The binder covers a patch of strands and loops on a DDE family transposase from Stella, where exposed aromatic and aliphatic side chains lie among positive charges and accessible backbone groups.

The target sequence, possibly one domain of the protein, is: MQNEELIGQEVETVAVFRTRWRIAEVYEGVDGIMYARLRRRGEESSLKTLALKTVMDRRRYSWGGRKGH

The starting binder, a 92-residue minibinder, is: MSLKEMIEEVKYEEMTPEQVKTAKRMLEKHIEELETGGPPPKIVYEPDPKYRPPDVVYEFLSEIIEGYKKGSPEILEAAKELLRKVEEKEKQ

The two are predicted to dock like this:
């Protein structure tokens, strides 16, 4: 439900090399943890999978105009 | 977050031997490519949570790849430092 609202949104790393990633998928893993699959803007073959909690951590990701995700 | 901060953010004491082994293999592969001037390897997602290292390891590798593309000189030393800390945990 709220997971569908996240798909398609773009986030930017709060890191040395600020890169932008699109949330392509959000799912619950077999361990009960929510995961997000991220695809790099402009390079869709580059992907990473992180706990959704990591992507929602403002110390790690900046969300374009959105707050509190 | 700097590379050094990412290295410090890893909770080494909470990593299982399986997660340590996975992290070590990933770091060794990236360091080898950096040292030989080859193309950076793709980050391989570990789907089994039992073997999957903490997210900060994946974030670190993502930063290493970007630093390689930009010719940043400090990324090799940072990768070696993280590998040393993972190896130290492996020996415990």
């Amino acid at each position: 439900m709220q997971n569908e609202e996240l798909i398609g949104q773009e986030v930017e790393t709060v890191a040395v090399f600020r890169t932008r990633w699109r949330i392509a998928e959000v799912y619950e893993g077999v361990d009960g943890i929510m995961y997000a699959r991220l695809r790099r803007r402009g390079e869709e073959s580059s992907l990473k999978t992180l706990a959704l909690k990591t992507v929602m951590d403002r110390r790690r990701y900046s969300w374009g105009g959105r707050k509190g995700h | 977050m700097s590379l050094k901060e990412m290295i410090e953010e890893v909770k080494y004491e909470e990593m299982t031997p399986e997660q340590v082994k996975t992290a070590k293999r990933m770091l060794e592969k990236h360091i080898e490519e950096l040292e030989t001037g080859g193309p950076p390897p793709k980050i391989v997602y570990e789907p089994d949570p039992k073997y999957r290292p903490p997210d900060v390891v994946y974030e670190f590798l993502s930063e290493i790849i970007e630093g390689y593309k930009k010719g940043s000189p400090e990324i090799l030393e940072a990768a070696k430092e993280l590998l040393r800390k993972v190896e130290e945990k492996e020996k415990q």

All structures and outcomes here are computational predictions assessed at the interface, not measurements. Each design is compared with the parent sequence, the best found up to that point.

The first design combines E46G and E63Q. Binder Glu46 has no lasting target contact, while Glu63 lies against target Ala15 and Phe17 and hydrogen-bonds to the backbone of Val16 and Phe17. The modelled interface deteriorates. Gln63 keeps those contacts and Gly46 adds none, so the contacts leave the loss unexplained.

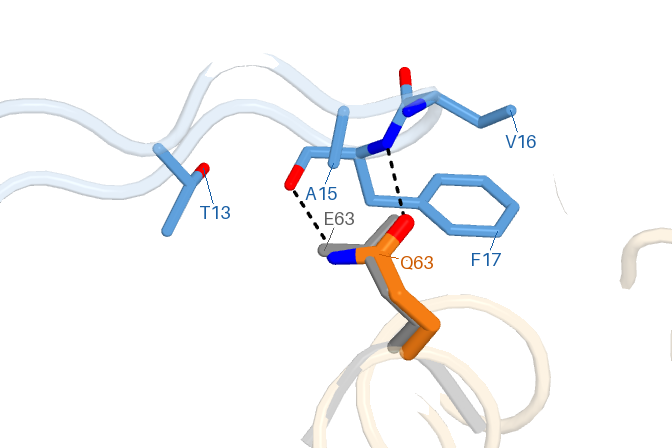
E63Q beside target Ala15, Val16 and Phe17, with the old side chain gray, the new one orange and target residues blue. In every panel, a dashed line is a polar contact in that particular model; the text counts only contacts that most of the models share.

Next come D55Q and V56S, in the binder's third helix. Asp55 rests against target Leu50 and hydrogen-bonds to Thr54 and the Ala51 backbone; Val56 grazes target Arg60. The modelled interface deteriorates sharply, with no reliable placement of the binder. Glutamine may be too long for aspartate's hydrogen bonds, though either mutation could be responsible.

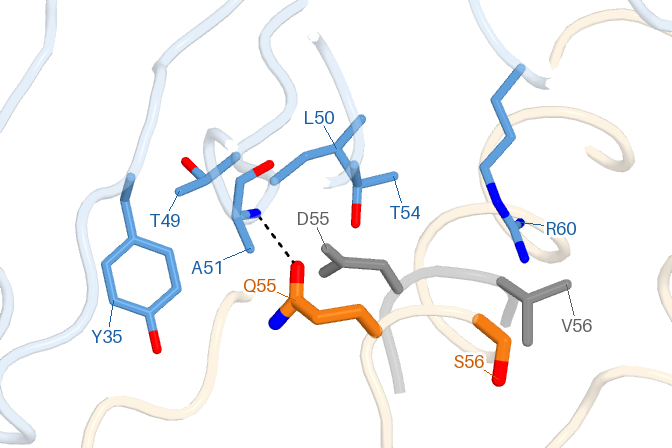
D55Q and V56S near target Leu50, Ala51, Thr54 and Arg60.

R52Q and E59Y replace two charged binder residues. Arg52 hydrogen-bonds to the target's Thr49 backbone, and Glu59 forms a salt bridge with target Lys48, touches Leu50 and hydrogen-bonds to Tyr61. A large deterioration follows, leaving the modelled binding position uncertain. Losing arginine's reach or glutamate's charge could account for it.

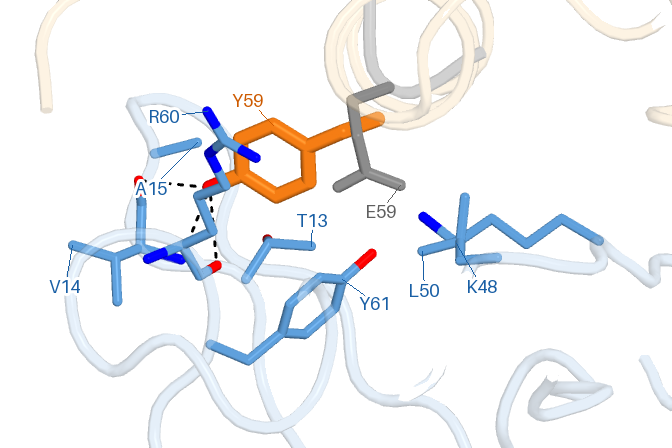
E59Y among target Lys48, Leu50, Arg60 and Tyr61.

Another design pairs E63Q, at the glutamate bonded to the target's Val16 and Phe17 backbone, with S72A, at a loop serine that brushes Phe17. The modelled interface improves, and both mutations enter the parent sequence. Gln63 keeps the Phe17 hydrogen bond, though not the Val16 one, and Ala72 settles against the ring. A nonpolar methyl plausibly suits that aromatic surface, but neither mutation is tested alone.

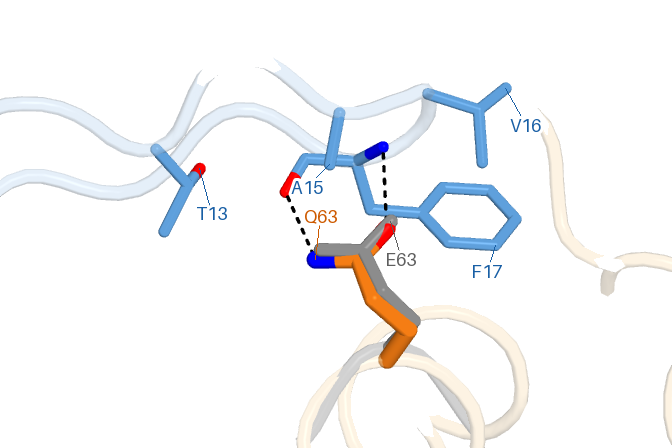
E63Q with target Ala15, Val16 and Phe17.

G67L adds a side chain at a helical binder glycine that just reaches target Phe17. The modelled interface deteriorates severely, and no dependable arrangement emerges. The helix probably passes too close to the target here to accommodate leucine.

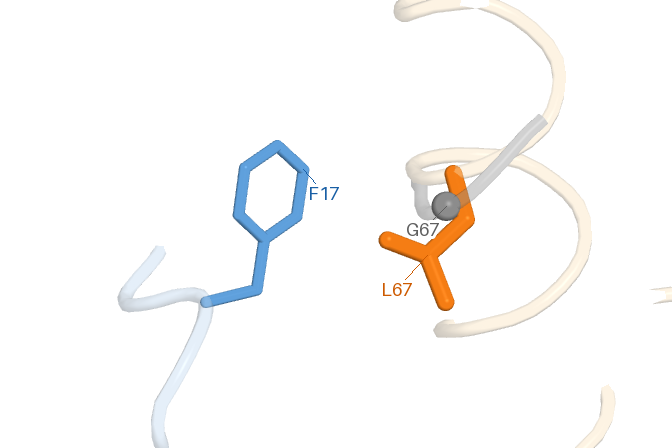
G67L next to target Phe17.

V56I, E66R and K69R come together. Binder Val56 contacts target Arg60; Glu66 touches target Phe17 and Thr19 and pairs with Arg40; Lys69 sits near Arg40 and pairs with target Glu43. The result is a far poorer modelled interface. The neighbours stay the same, but Arg66 now faces Arg40 with a like charge, making repulsion in place of a salt bridge the likeliest cause.

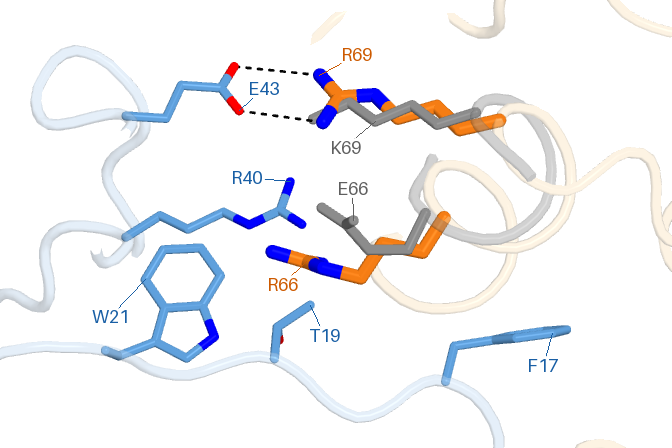
E66R and K69R near target Phe17, Thr19, Arg40 and Glu43.

With Y45L and D55N, the binder changes a loop tyrosine lying against target Lys48 and Thr49, and the aspartate bonded to target Ala51 and Thr54. The modelled interface deteriorates greatly, with no trustworthy docking. Asparagine matches aspartate's size but lacks its charge and swaps an acceptor for a donor, which may matter, as may the missing ring.

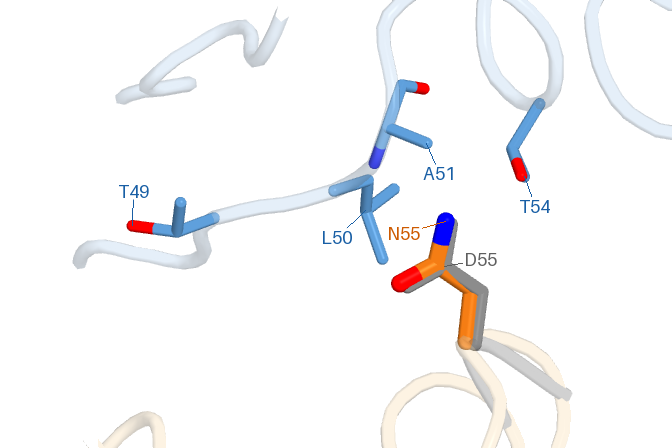
D55N overlaid on the parent's pose, beside target Leu50, Ala51 and Thr54.

In the first helix, L3F and M6H replace binder residues that lightly touch target Phe17 and Ala15, respectively. Here the modelled interface deteriorates. Phe3 meets target Val16 and Phe17, and binder Gln63 gains the Val16 backbone hydrogen bond, but His6 makes no lasting contact. Losing methionine's nonpolar bulk may outweigh those gains.

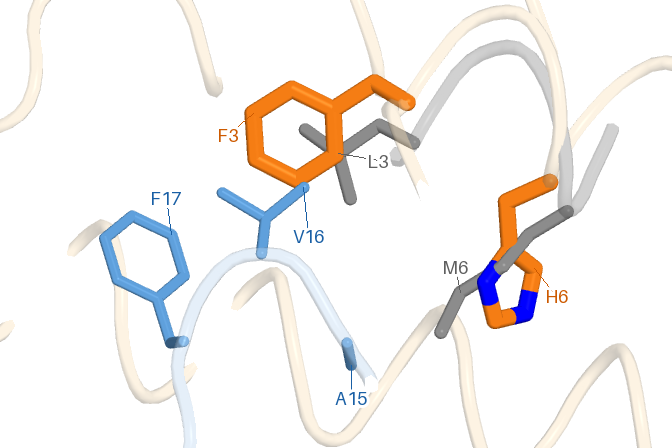
L3F and M6H with target Ala15, Val16 and Phe17.

L3F also appears with D55E and K70P. Binder Leu3 skims target Phe17, Lys70 lies against it, and Asp55 bonds to target Ala51 and Thr54. The modelled interface deteriorates drastically, and the binder's position becomes unclear. Proline may distort the helix, while glutamate, despite keeping the charge, may overshoot aspartate's partners.

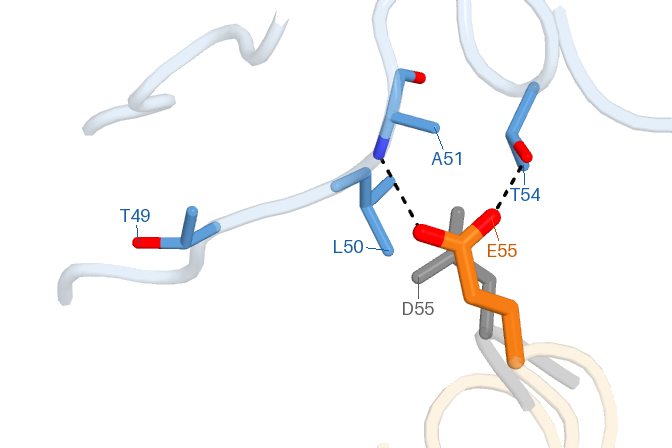
D55E near target Leu50, Ala51 and Thr54.

The next mutations are M1D, Y45F and G67N. Binder Met1 makes backbone-to-backbone hydrogen bonds with target Val14 and Val16, Tyr45 touches target Lys48 and Thr49, and Gly67 grazes target Phe17. The deterioration is again large, with no convincing modelled complex. Crowding at position 67 would fit the leucine result, although the other mutations may contribute.

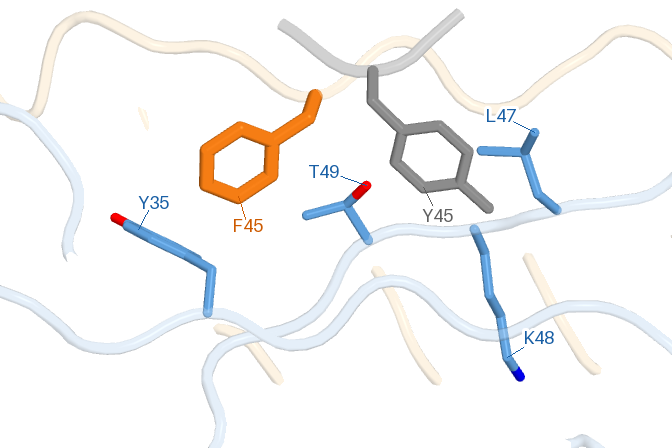
Y45F beside target Tyr35, Lys48 and Thr49.

Y58V shrinks a helical binder tyrosine that only brushes target Leu50. The modelled interface improves, so the parent sequence takes on Val58. Valine sits more firmly against Leu50, while binder Tyr45 trades its contact with target Lys48 for a hydrogen bond to target Tyr27. A snugger nonpolar fit may explain the gain in this background.

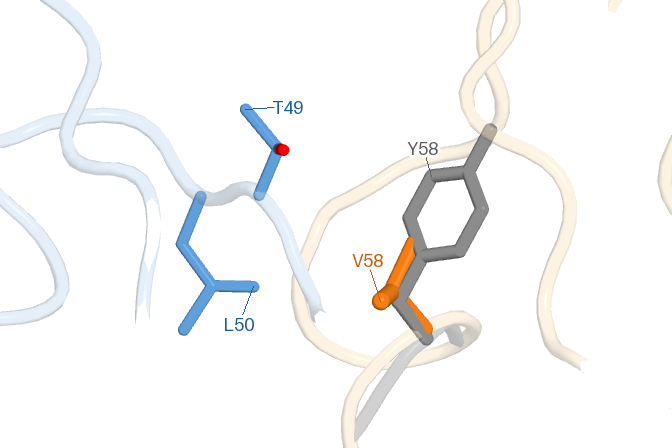
Y58V with target Thr49 and Leu50.

M1I, Y45M and D55N alter Met1, bonded to the target's Val14 and Val16 backbone; Tyr45, contacting target Tyr27 and Thr49; and Asp55, bonded to target Ala51 and Thr54. The modelled interface deteriorates heavily, and the binder cannot be placed with confidence. This echoes the earlier joint replacement of Tyr45 and Asp55, without separating their roles.

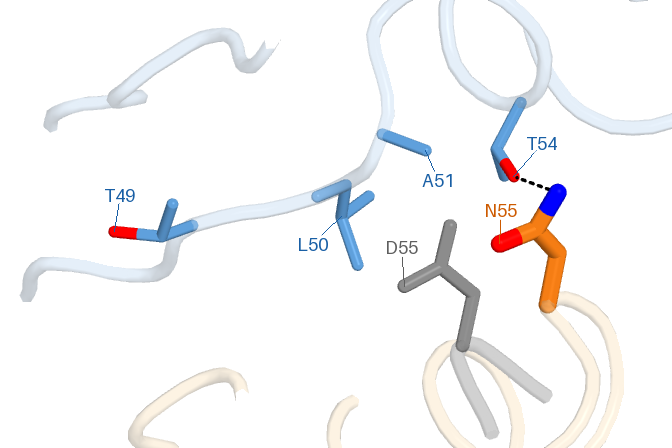
D55N near target Leu50, Ala51 and Thr54.

E32K reverses a charge in the binder's second helix, where Glu32 has no persistent target contact. The modelled interface is essentially unchanged, and the parent sequence stays. Lys32 also makes no lasting contact, presumably because it is too distant.

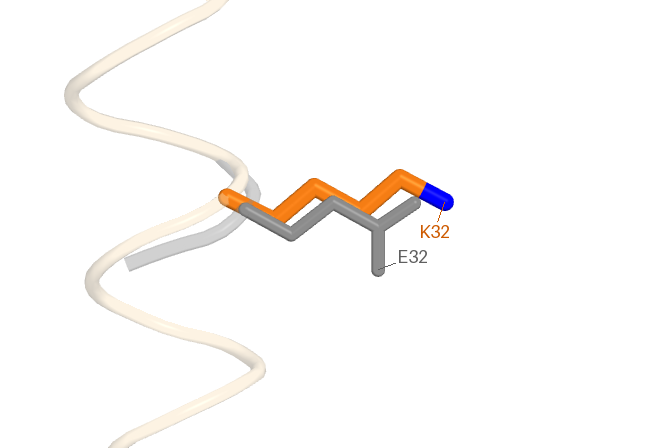
E32K, with no target residue near enough to draw.

A further design carries P39K, V58Y and S62E. Binder Pro39 has no regular target contact, Val58 rests on target Leu50, and Ser62 hydrogen-bonds to target Lys48. The modelled interface improves, and this becomes the parent sequence. Glu62 forms a salt bridge with Lys48, hydrogen-bonds to target Thr19 and Trp21, and lies against the tryptophan ring. Binder Glu59 gains a salt bridge with target Arg60, though Met1 and Tyr45 lose their bonds to target Val16 and Tyr27. Since Lys39 stays unengaged and Tyr58 only skims Leu50, glutamate's reach and charge are the likely, though not isolated, source of the gain.

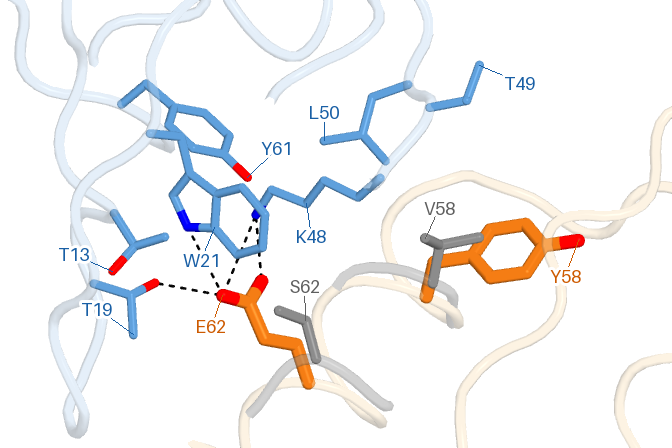
S62E and V58Y among target Thr19, Trp21, Lys48 and Leu50.

V10L, E59D and Q63E follow. Binder Val10 lacks a stable target contact, Glu59 pairs with target Arg60, and Gln63 bonds to the target's Val16 and Phe17 backbone. The modelled interface deteriorates markedly. Leu10 remains unengaged and Glu63 keeps glutamine's contacts. Asp59 engages target Lys48, Arg60 and Tyr61, but binder Glu62 loses its bonds to Thr19, Trp21 and Lys48. The neighbouring acids may be competing for Lys48.

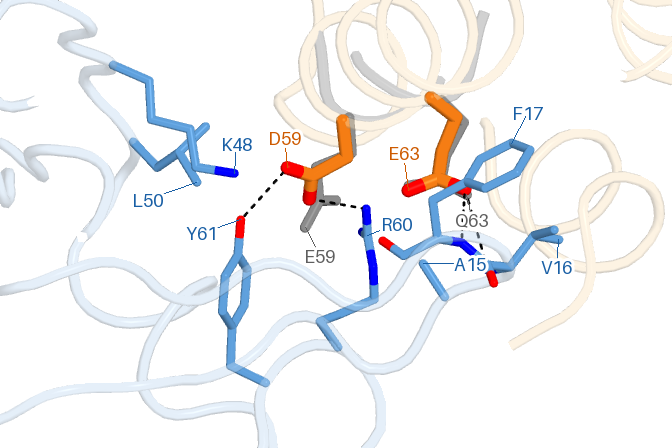
Q63E and E59D near target Val16, Phe17, Lys48, Arg60 and Tyr61.

Then come R52Y, V56I and E62D. Binder Arg52 touches target Tyr35 and bonds to the Thr49 backbone, Val56 grazes target Arg60, and Glu62 links target Thr19, Trp21 and Lys48. A much poorer modelled interface results. Ile56 sits against Arg60 and new contacts appear along the binder's loop, but Tyr52 disengages and Asp62 keeps only the Lys48 salt bridge. Aspartate seems too short to reach the other partners.

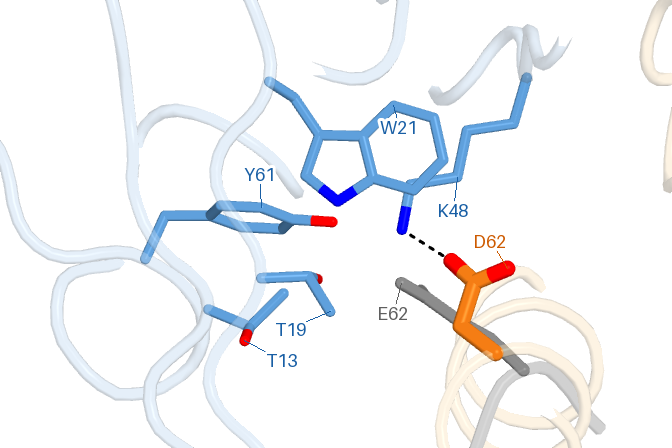
E62D beside target Thr19, Trp21 and Lys48.

M1W and Y45L change the binder's terminal methionine, backbone-bonded to target Val14, and the tyrosine against target Lys48 and Thr49. The modelled interface deteriorates steeply. Trp1 adds contacts with target Ala15, Val16 and Arg60, but Leu45 touches only Thr49. Binder Glu59 switches from Arg60 to Lys48, while Glu62 and Gln63 lose their hydrogen bonds to target Trp21 and Val16. Gains at the edge apparently fail to offset a disturbed centre.

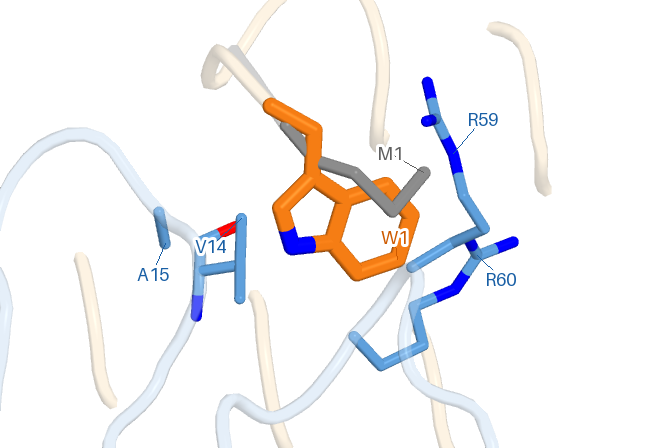
M1W with target Val14, Ala15, Arg59 and Arg60.

The best design overall carries P39K, S62E, E63Q and S72A, with position 58 back to tyrosine. Its interface is confidently predicted and far better than the starting one.

Its sequence is: MSLKEMIEEVKYEEMTPEQVKTAKRMLEKHIEELETGGKPPKIVYEPDPKYRPPDVVYEFLEQIIEGYKKGAPEILEAAKELLRKVEEKEKQ

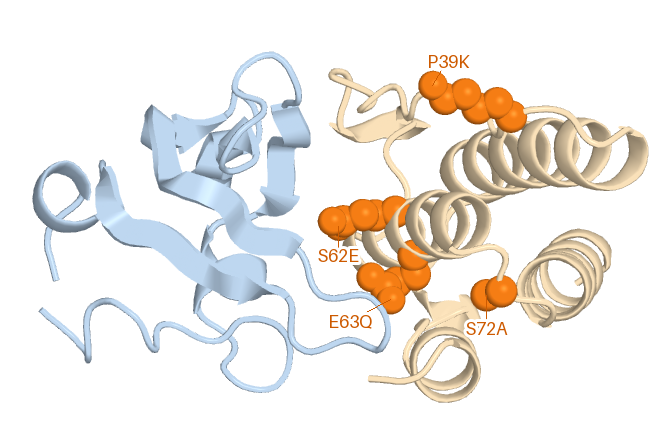
The final complex, with the target pale blue, the binder pale orange and side chains that differ from the start as orange spheres.

The predictions favor a binder whose third helix presents well-spaced acids: Glu59 toward target Arg60, Glu62 reaching Thr19, Trp21 and Lys48, and Glu66 opposite Arg40. Binder Glu9 adds salt bridges with target Arg59 and Arg60. Position 55 appears to need a short, charged acceptor for target Ala51 and Thr54, although aspartate was only replaced alongside other mutations. Around target Phe17, the predictions favor a hydrogen-bonding side chain such as Gln63, a small nonpolar Ala72, and glycine at 67. In the binder's loop, they favor keeping aromatic Tyr45 and the long donor Arg52 against the target's Thr49 strand.

They argue against bulk at binder position 67, positive charge at 66, proline within the contact helix, and shortening the glutamates at 59 and 62. Extra contacts elsewhere bring no predicted benefit in designs that also disrupt this central network.